We begin with an antibody Fv modelled against a bacterial dTDP-4-dehydrorhamnose 3,5-epimerase.

The target: MIKGVMLTPLSIVPVPEGDVLHAIRADSPGFRDFGEAYFSTVGHGRVKAWKRHRRMTLNIVVPVGEILFAIHDDREGSVSRGQTQSVILSRDNYRRLTVAPGLWMGFQGLEEGLNLLLNVADLMHDPAEADRLAPEAIAFDWETT

The starting design: VH: QVQLQESGPGLVKPSETLSLTCTVSGFSVGYYALHWVRQAPGKGLEWLGVINRRGKTYYNTPFTSRLTISVDTSKNQFSLKLSSVTAADTAVYYCARQDGRGGLHWGQGTLVTVSS VL: EIVLTQSPDFQSVTPKEKVTITCRASQSVNIFLHWYQQKPDQSPKLLIKHADTLESGIPSRFSGSGSGTDFTLTINSLEAEDAATYYCQQNLSPRLTFGQGTKLEIK

Backbone model:
């Protein structure tokens, strides 16, 4: 496992009128502070990669669809330097993914319908705080075709 | 309350297709990830595959070319088809429902023998 | 593929003993590991979810611990009815894997 990546199990509370999907609380593992929250979507087979936040901690859930996340560690001095790992999030694998600052992340939609993530970040967005690389800049075998 | 029951032929000839149905009660098949697992006589548990509630399947790698899992929501059933069977496919076959934490709740199992 | 290796494969045990079974994963599965009991000629029964959470209706002599790659199932004060085969299972991935099983028999 890459240092700074956490997976926290989440509850779904069944209710006849519609289930309640828990996401994050102020006392949750991986929560640091609240800066912003947003939804992002990704189409079937489509890839959004690579982004690295210098200071922001990400807390991500996938309440609709199924999304593969890839995380790459190229941090100097890290015990997990050079590793890439992936995790699939969905309502059937309902967990919150926490990604520490300094890690590269990309993600790919796996279902034909809507693939929706929620990110709850500890900082507000700042363009100077993030780095980007083209998808091919870090080797990873995304689901084809 | 929650129950799963496997059904199908107990004897299948080599090279034919093994076909099983899991009939469920106490829940709706369209709301859960549903699994098939088998156990050869005297052996351990072998996961075959899953169908999620949106219809996406994951199959265990050795079975990818031979296995089909499907759901019939109108009958509250899901099924397994395993093509081109050999004696190595003789096993007790279980259907199972995945709970919210990822644990499995199992049917009673049905023995399928592959023999001439 | 995430491989789960249990130890021991077999153990002959005396009632009232403490019994420990281990499960080691080939890569971290976080806490997403479950334990099942299978008595002869029966289907598997869920004992423990998420490494340490006892399933409703399971006797308190059963407990689980661990995270990452190393997990333990413990039976404190074994009873004769606990003679069974025990399996660990991971669901970090949508593709599940099981350990090879640990058979407990009464001496």
């Amino acid at each position: 496992m890459i240092k700074g990546v956490m997976l926290t199990p989440l509850s779904i509370v069944p209710v006849p009128e519609g289930d309640v999907l828990h996401a994050i609380r102020a006392d949750s593992p991986g929560f640091r502070d609240f800066g912003e929250a947003y939804f992002s979507t990704v189409g079937h087979g489509r890839v959004k990669a690579w982004k690295r936040h210098r200071r922001m901690t990400l807390n991500i859930v996938v309440p609709v669809g199924e999304i593969l996340f890839a995380i790459h560690d190229d941090r100097e001095g890290s015990v997990s330097r050079g590793q890439t790992q992936s995790v699939i999030l969905s309502r059937d694998n309902y967990r919150r993914l926490t990604v520490a600052p300094g890690l590269w992340m990309g993600f790919q939609g796996l279902e034909e319908g809507l693939n929706l993530l929620l990110n709850v970040a500890d900082l507000m967005h700042d363009p100077a705080e993030a780095d980007r690389l083209a998808p091919e800049a870090i080797a990873f075998d995304w689901e084809t075709t | 309350q929650v129950q799963l029951q496997e059904s199908g032929p107990g004897l299948v000839k080599p090279s034919e297709t093994l076909s099983l149905t899991c009939t469920v009660s106490g829940f709706s098949v369209g709301y859960y990830a549903l699994h098939w697992v088998r156990q050869a006589p005297g052996k351990g548990l072998e996961w075959l595959g899953v169908i999620n509630r949106r219809g996406k399947t994951y199959y265990n790698t050795p079975f990818t070319s031979r296995l089909t899992i499907s759901v019939d929501t109108s009958k509250n059933q899901f099924s397994l088809k395993l093509s081109s069977v050999t004696a190595a496919d003789t096993a007790v076959y279980y259907c199972a429902r995945q709970d919210g934490r990822g644990g499995l709740h199992w049917g009673q199992g049905t023995l399928v023998t592959v023999s001439s | 593929e995430i491989v789960l290796t249990q130890s021991p494969d077999f153990q002959s045990v005396t009632p009232k003993e403490k019994v420990t079974i281990t499960c080691r994963a080939s890569q971290s599965v976080n806490i997403f590991l479950h334990w099942y009991q299978q008595k002869p000629d029966q289907s598997p029964k869920l004992l423990i979810k998420h490494a340490d959470t006892l399933e409703s209706g399971i006797p308190s002599r059963f407990s689980g611990s661990g995270s990452g790659t190393d997990f333990t199932l413990t039976i404190n004060s074994l009873e004769a009815e606990d003679a069974a085969t025990y399996y660990c299972q991971q669901n970090l991935s949508p593709r599940l894997t099981f350990g090879q099983g640990t058979k407990l028999e009464i001496k």

Every structure and effect on binding here was computed, not measured. Numbering is sequential along each chain; binder residues carry VH or VL, and unlabelled residues are the target's.

The Fv sat across two patches. CDR-H2 of VH faced acidic Glu66, Asp92 and Glu111, with Arg91 nearby. VL covered the hydrophobic strand residues Leu7, Pro9 and Ile88 and hydrogen-bonded to Arg95. This was our first baseline, meaning the best design so far, on which each new change was made.

## Design 1: VL I31Y and N91Q

VL Ile31 rested on Pro9, and VL Asn91 hydrogen-bonded to Arg95. As for enlarging both, the binder ended up with far worse predicted binding. No reliable placement emerged, perhaps because one or both side chains crowded the interface.

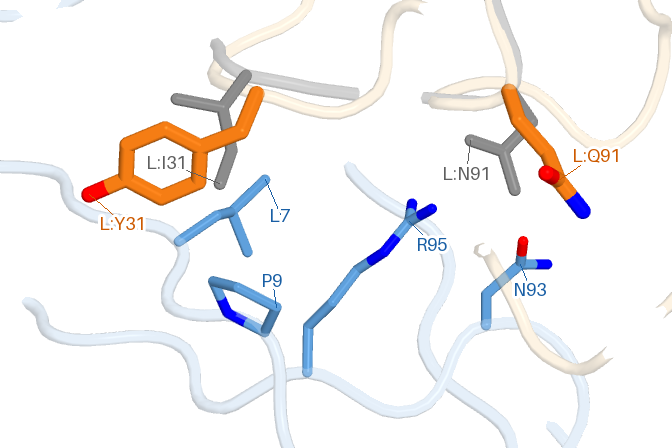
VL I31Y and N91Q overlaid on the baseline pose near Leu7, Pro9, Asn93 and Arg95, with old side chains gray, new ones orange and target residues blue. Each close-up shows one of several predicted models, with close polar atoms joined by dashes; the text goes by what most predictions agree on, which may be fewer bonds.

## Design 2: VH R53E and VL P94N

VH Arg53 lay against like-charged Arg91, and VL Pro94 against Ile88. These changes were predicted to impair binding severely. The binding geometry became uncertain; losing proline's rigidity and nonpolar contact may have hurt, but that change was never tested alone.

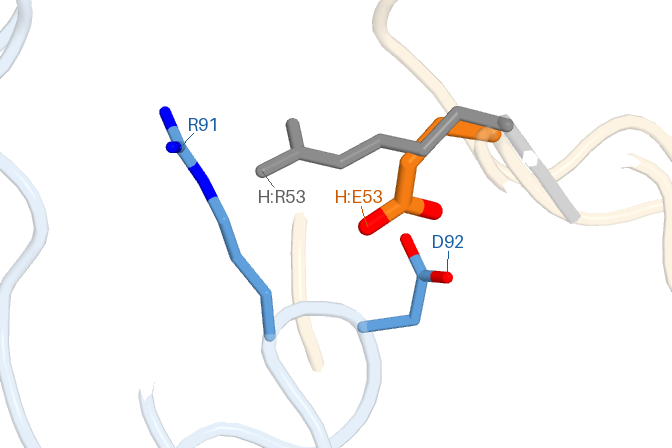
VH R53E overlaid on the baseline pose beside Arg91 and Asp92.

## Design 3: VH R53K

Here VH Arg53, beside Arg91, kept its charge but changed shape. If lysine was introduced, binding was predicted to weaken sharply. The modelling gave no convincing complex, leaving unexplained why one positive residue fared so much worse than another.

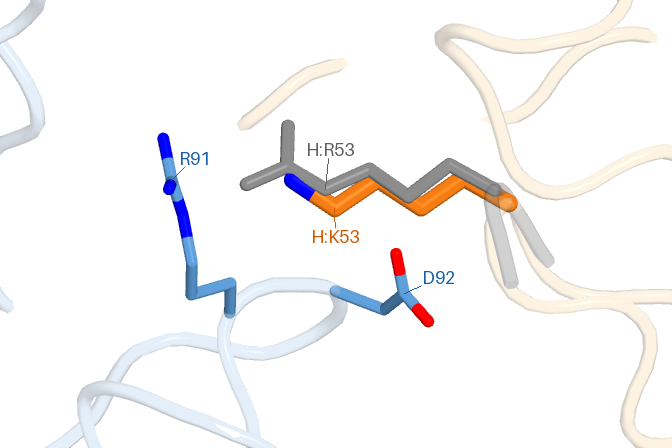
VH R53K beside Arg91 and Asp92.

## Design 4: VH K56W

VH Lys56 formed a salt bridge with Glu66. With tryptophan there, the binder's modelled hold loosened greatly. Its position was unresolved, plausibly because a bulky neutral ring could not replace the charge pairing.

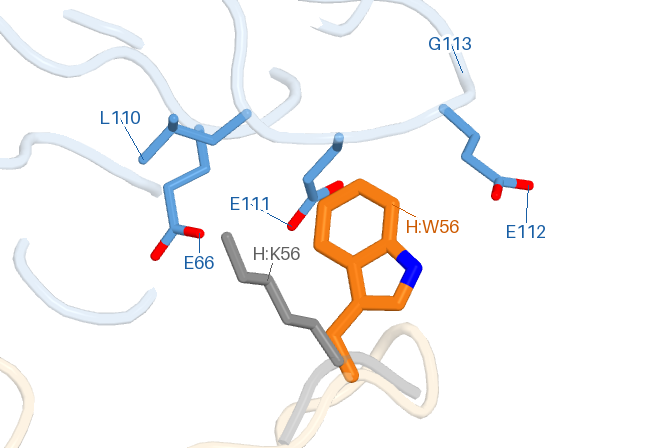
VH K56W overlaid on the baseline pose near Glu66, Leu110 and Glu111.

## Design 5: VH R101P and VL L92Y

In the CDR3 loops, VH Arg101 had no lasting contact, while the VL Leu92 backbone hydrogen-bonded to Arg95. As for this pair, predicted binding ended up far better, and the design became the baseline.

VH Pro101 now met Pro9. VL Tyr92 kept the backbone bond, lay against Leu7, Ser86 and Val87, and hydrogen-bonded to Gln85 and the Ser86 backbone. Nearby, VL Asn30 reached Leu7, and VL Asn91 switched from Arg95 to Asn93. Fuller coverage of the strands likely helped, though we cannot divide the credit.

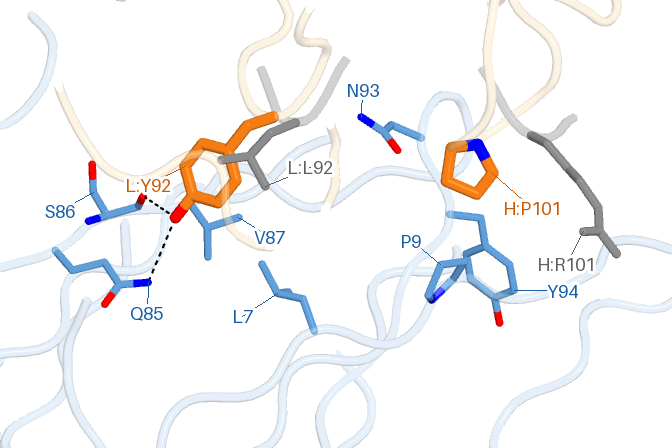
VL L92Y and VH R101P among Leu7, Pro9, Gln85, Ser86 and Val87.

## Design 6: VH K56Y and VL F32E

VH Lys56 engaged Glu66 and the Leu110 backbone; VL Phe32 nestled against Leu7, Pro9 and Arg95. Replacing both was expected to damage binding badly. No dependable arrangement appeared, and either the lost salt bridge or a charge on the hydrophobic patch could explain that.

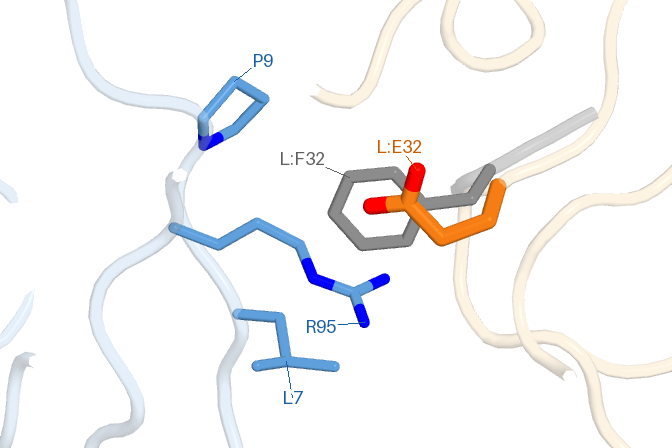
VL F32E overlaid on the baseline pose near Leu7, Pro9 and Arg95.

## Design 7: VH Y58F and VL F32V

VH Tyr58 hydrogen-bonded to Glu66, while VL Phe32 covered Leu7, Pro9 and Arg95. If both were trimmed, expected binding fell steeply. The new contacts were uncertain; the missing hydroxyl, the missing ring or both may have mattered.

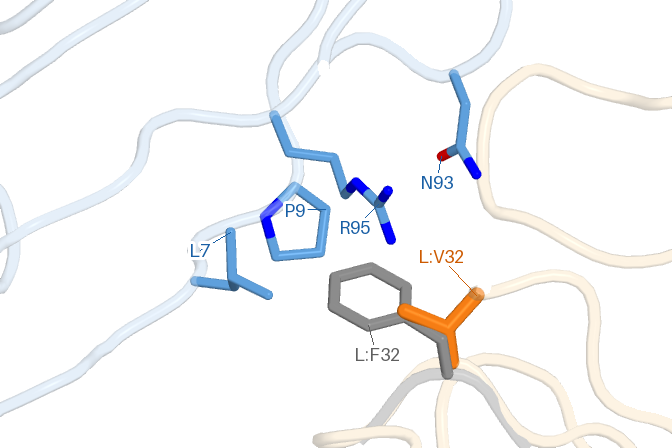
VL F32V overlaid on the baseline pose near Leu7, Pro9, Asn93 and Arg95.

## Design 8: VH N52R and R54H

VH Asn52 hydrogen-bonded to Glu111. VH Arg54 salt-bridged that same glutamate and contacted Gly65 and the Leu114 backbone. With these changes, the computed hold was essentially unchanged, so the baseline stayed.

VH Arg52 formed salt bridges with Glu66 and Asp92, while VH His54 only grazed Glu111. One arginine's gain apparently offset the other's loss.

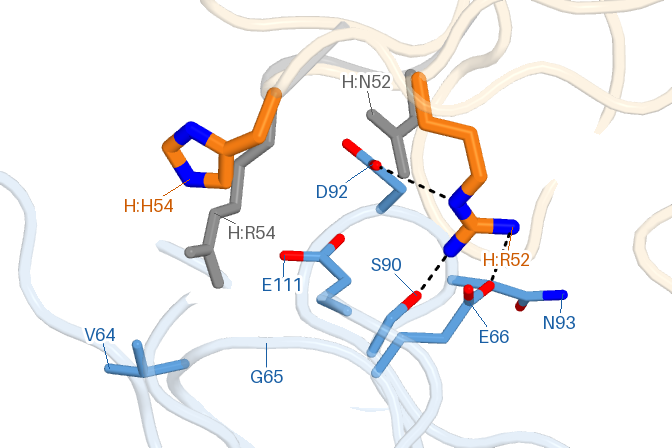
VH N52R and R54H near Gly65, Glu66, Asp92 and Glu111.

## Design 9: VL N91S

VL Asn91 hydrogen-bonded through its backbone to Asn93. As for serine here, predicted binding ended up much worse, with no settled placement. Serine could offer the same backbone bond, so the contacts did not explain the loss.

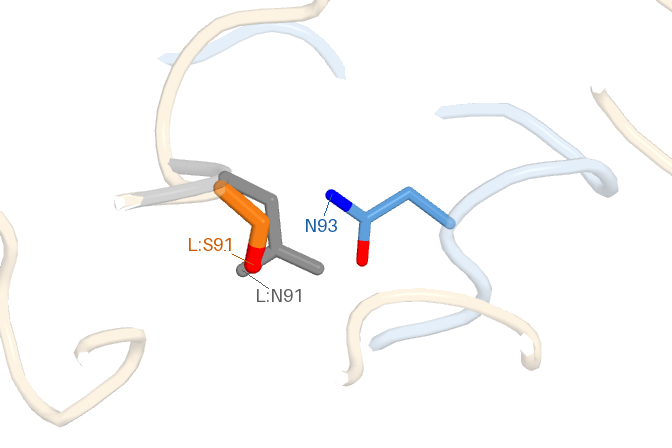
VL N91S overlaid on the baseline pose beside Asn93.

## Design 10: VH R53E and VL S28M

VH Arg53 touched Arg91 and Asp92, and VL Ser28 in CDR-L1 touched Met1. Together the changes were predicted to improve binding, and both were carried forward.

VH Glu53 still met Arg91, now without repulsion, but sat near like-charged Asp92. VL Met28 spanned Met1 and Gln85. VH Arg54 gained a salt bridge to Asp92, while hydrogen bonds from VH Asn52 to Glu111 and VL Tyr92 to Gln85 disappeared. Charge relief or methionine's reach may have helped. This also cast suspicion on VL P94N in design 2, although the baseline differed.

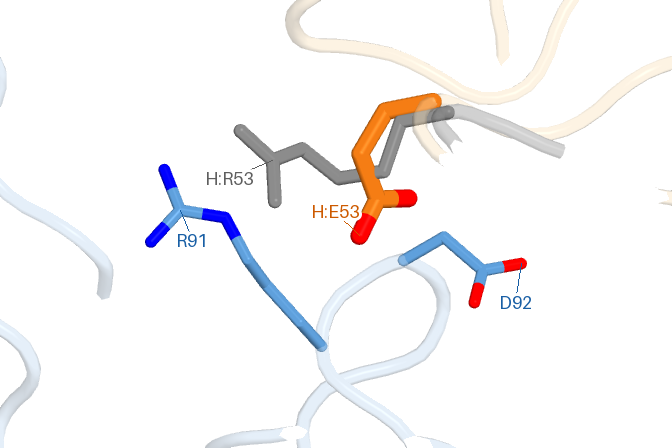
VH R53E beside Arg91 and Asp92.

## Design 11: VL N30D

VL Asn30 leaned on Leu7. If aspartate took its place, binding was predicted to weaken greatly. No trustworthy pose remained. Since the shapes are similar, negative charge beside a hydrophobic residue was the likely problem.

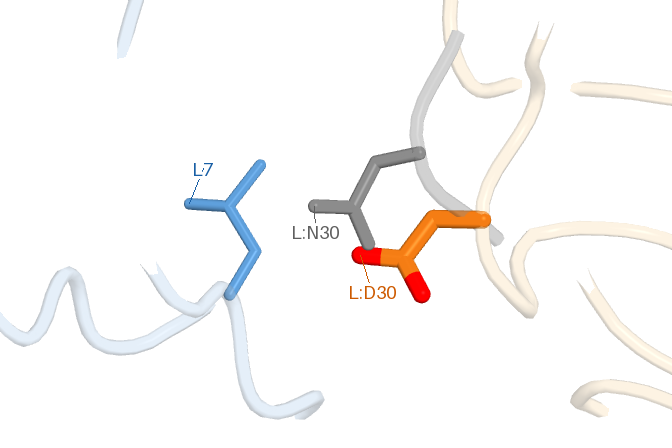
VL N30D beside Leu7.

## Design 12: VH R54Y and P101G

VH Arg54 paired with Glu66, Asp92 and Glu111; VH Pro101 fitted against Pro9, Asn93, Tyr94 and Arg95. With both replaced, the modelled hold loosened drastically. The Fv found no clear seat, perhaps through lost charge pairing, a floppier CDR-H3, or both.

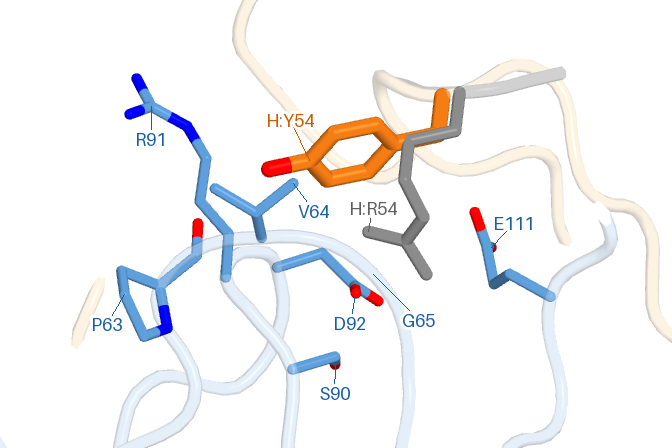
VH R54Y overlaid on the baseline pose near Gly65, Asp92 and Glu111.

## Design 13: VH Y58H and VL N91D

VH Tyr58 hydrogen-bonded to Glu66, and the VL Asn91 backbone to Asn93. As for these changes, computed binding ended up far worse.

VH His58 scarcely reached Glu66, and VL Asp91 only brushed Asn93 and Arg95. VH Arg54 lost its bridge to Asp92, and VH Pro101 left Pro9 and Tyr94, suggesting that the disturbance spread across the interface.

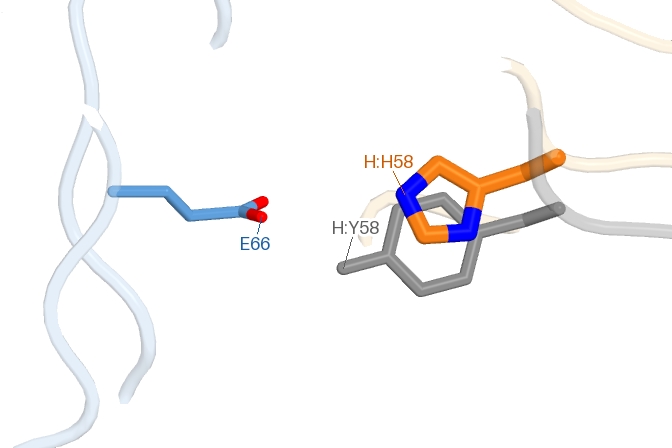
VH Y58H beside Glu66.

## Design 14: VH Q98T and VL Y92D

VH Gln98 skimmed Asp92 and Asn93, whereas VL Tyr92 engaged Leu7, Ser86, Val87 and Arg95. This pair was predicted to impair binding heavily. The complex was poorly defined; trading a well-packed ring for a small acid seemed the likelier cause, though it was not isolated.

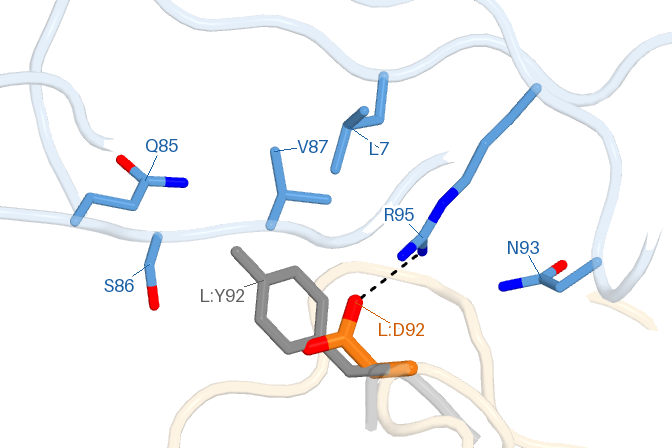
VL Y92D near Leu7, Ser86, Val87 and Arg95.

## Design 15: VH E53S

VH Glu53 touched Arg91, with its charge close to Asp92. If serine was introduced, binding was predicted to improve, and this became the baseline.

VH Ser53 hydrogen-bonded to Asp92 through both hydroxyl and backbone. The VH Ala33 backbone joined in, although VH Asn52 lost contact with Asp92. A small neutral donor presumably suited a spot flanked by opposite charges.

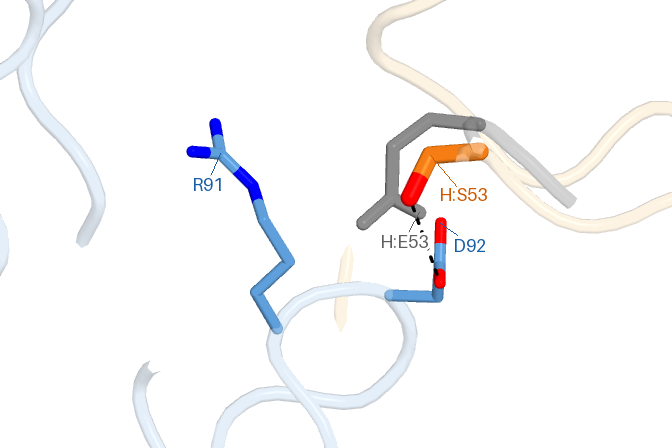
VH E53S beside Arg91 and Asp92.

## Design 16: VH S53N

VH Ser53 held Asp92 by side chain and backbone. With asparagine, the predicted hold loosened.

VH Asn53 touched Asp92 but hydrogen-bonded only through its backbone. VH Arg54 slipped off Gly65, and VH Pro101 off Asn93 and Tyr94. The larger amide apparently could not reproduce serine's fit.

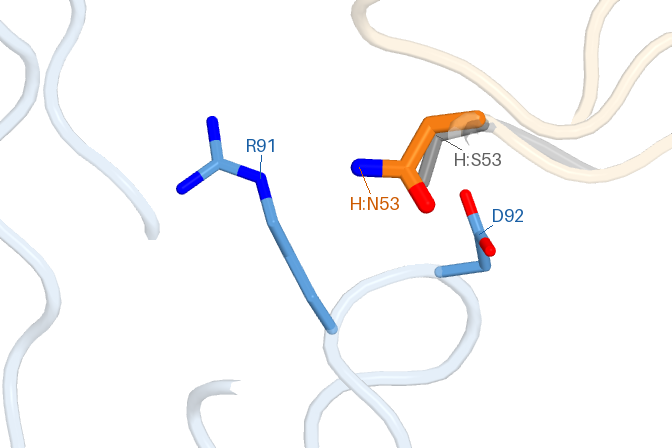
VH S53N beside Arg91 and Asp92.

## What the predictions favored

The best overall was design 15, carrying VH R53S and R101P with VL S28M and L92Y, and predicted to bind far better than the start.

Its sequence: VH: QVQLQESGPGLVKPSETLSLTCTVSGFSVGYYALHWVRQAPGKGLEWLGVINSRGKTYYNTPFTSRLTISVDTSKNQFSLKLSSVTAADTAVYYCARQDGPGGLHWGQGTLVTVSS VL: EIVLTQSPDFQSVTPKEKVTITCRASQMVNIFLHWYQQKPDQSPKLLIKHADTLESGIPSRFSGSGSGTDFTLTINSLEAEDAATYYCQQNYSPRLTFGQGTKLEIK

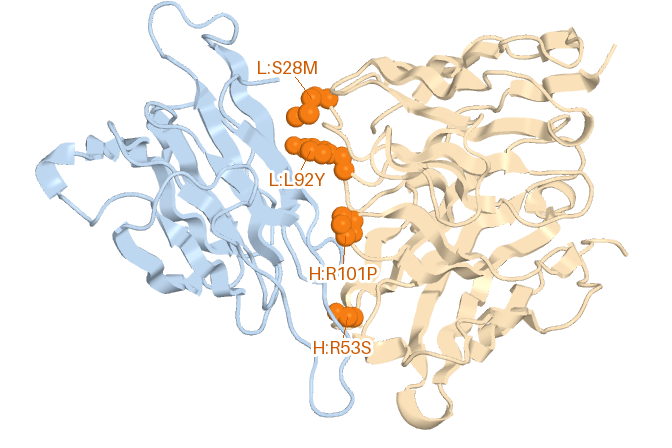
The whole final complex, target pale blue and binder pale orange, with side chains differing from the start as orange spheres.

So what did this target want? At the acidic patch, the predictions favored positive charge and hydrogen-bond donors: VH Arg54 toward Asp92 and Glu111, VH Lys56 and Tyr58 toward Glu66, and small, neutral VH Ser53 against Asp92. Over the strands, they favored aromatic VL Phe32 and Tyr92 with compact, nonpolar VH Pro101, VL Ile31 and VL Pro94. The evidence for most of these came from paired changes.

Single changes argued against lysine at VH 53, tryptophan at VH 56, serine at VL 91 and an acid at VL 30. More broadly, the predictions favored keeping positive partners for the target's acids and keeping negative charge away from Leu7 and Pro9.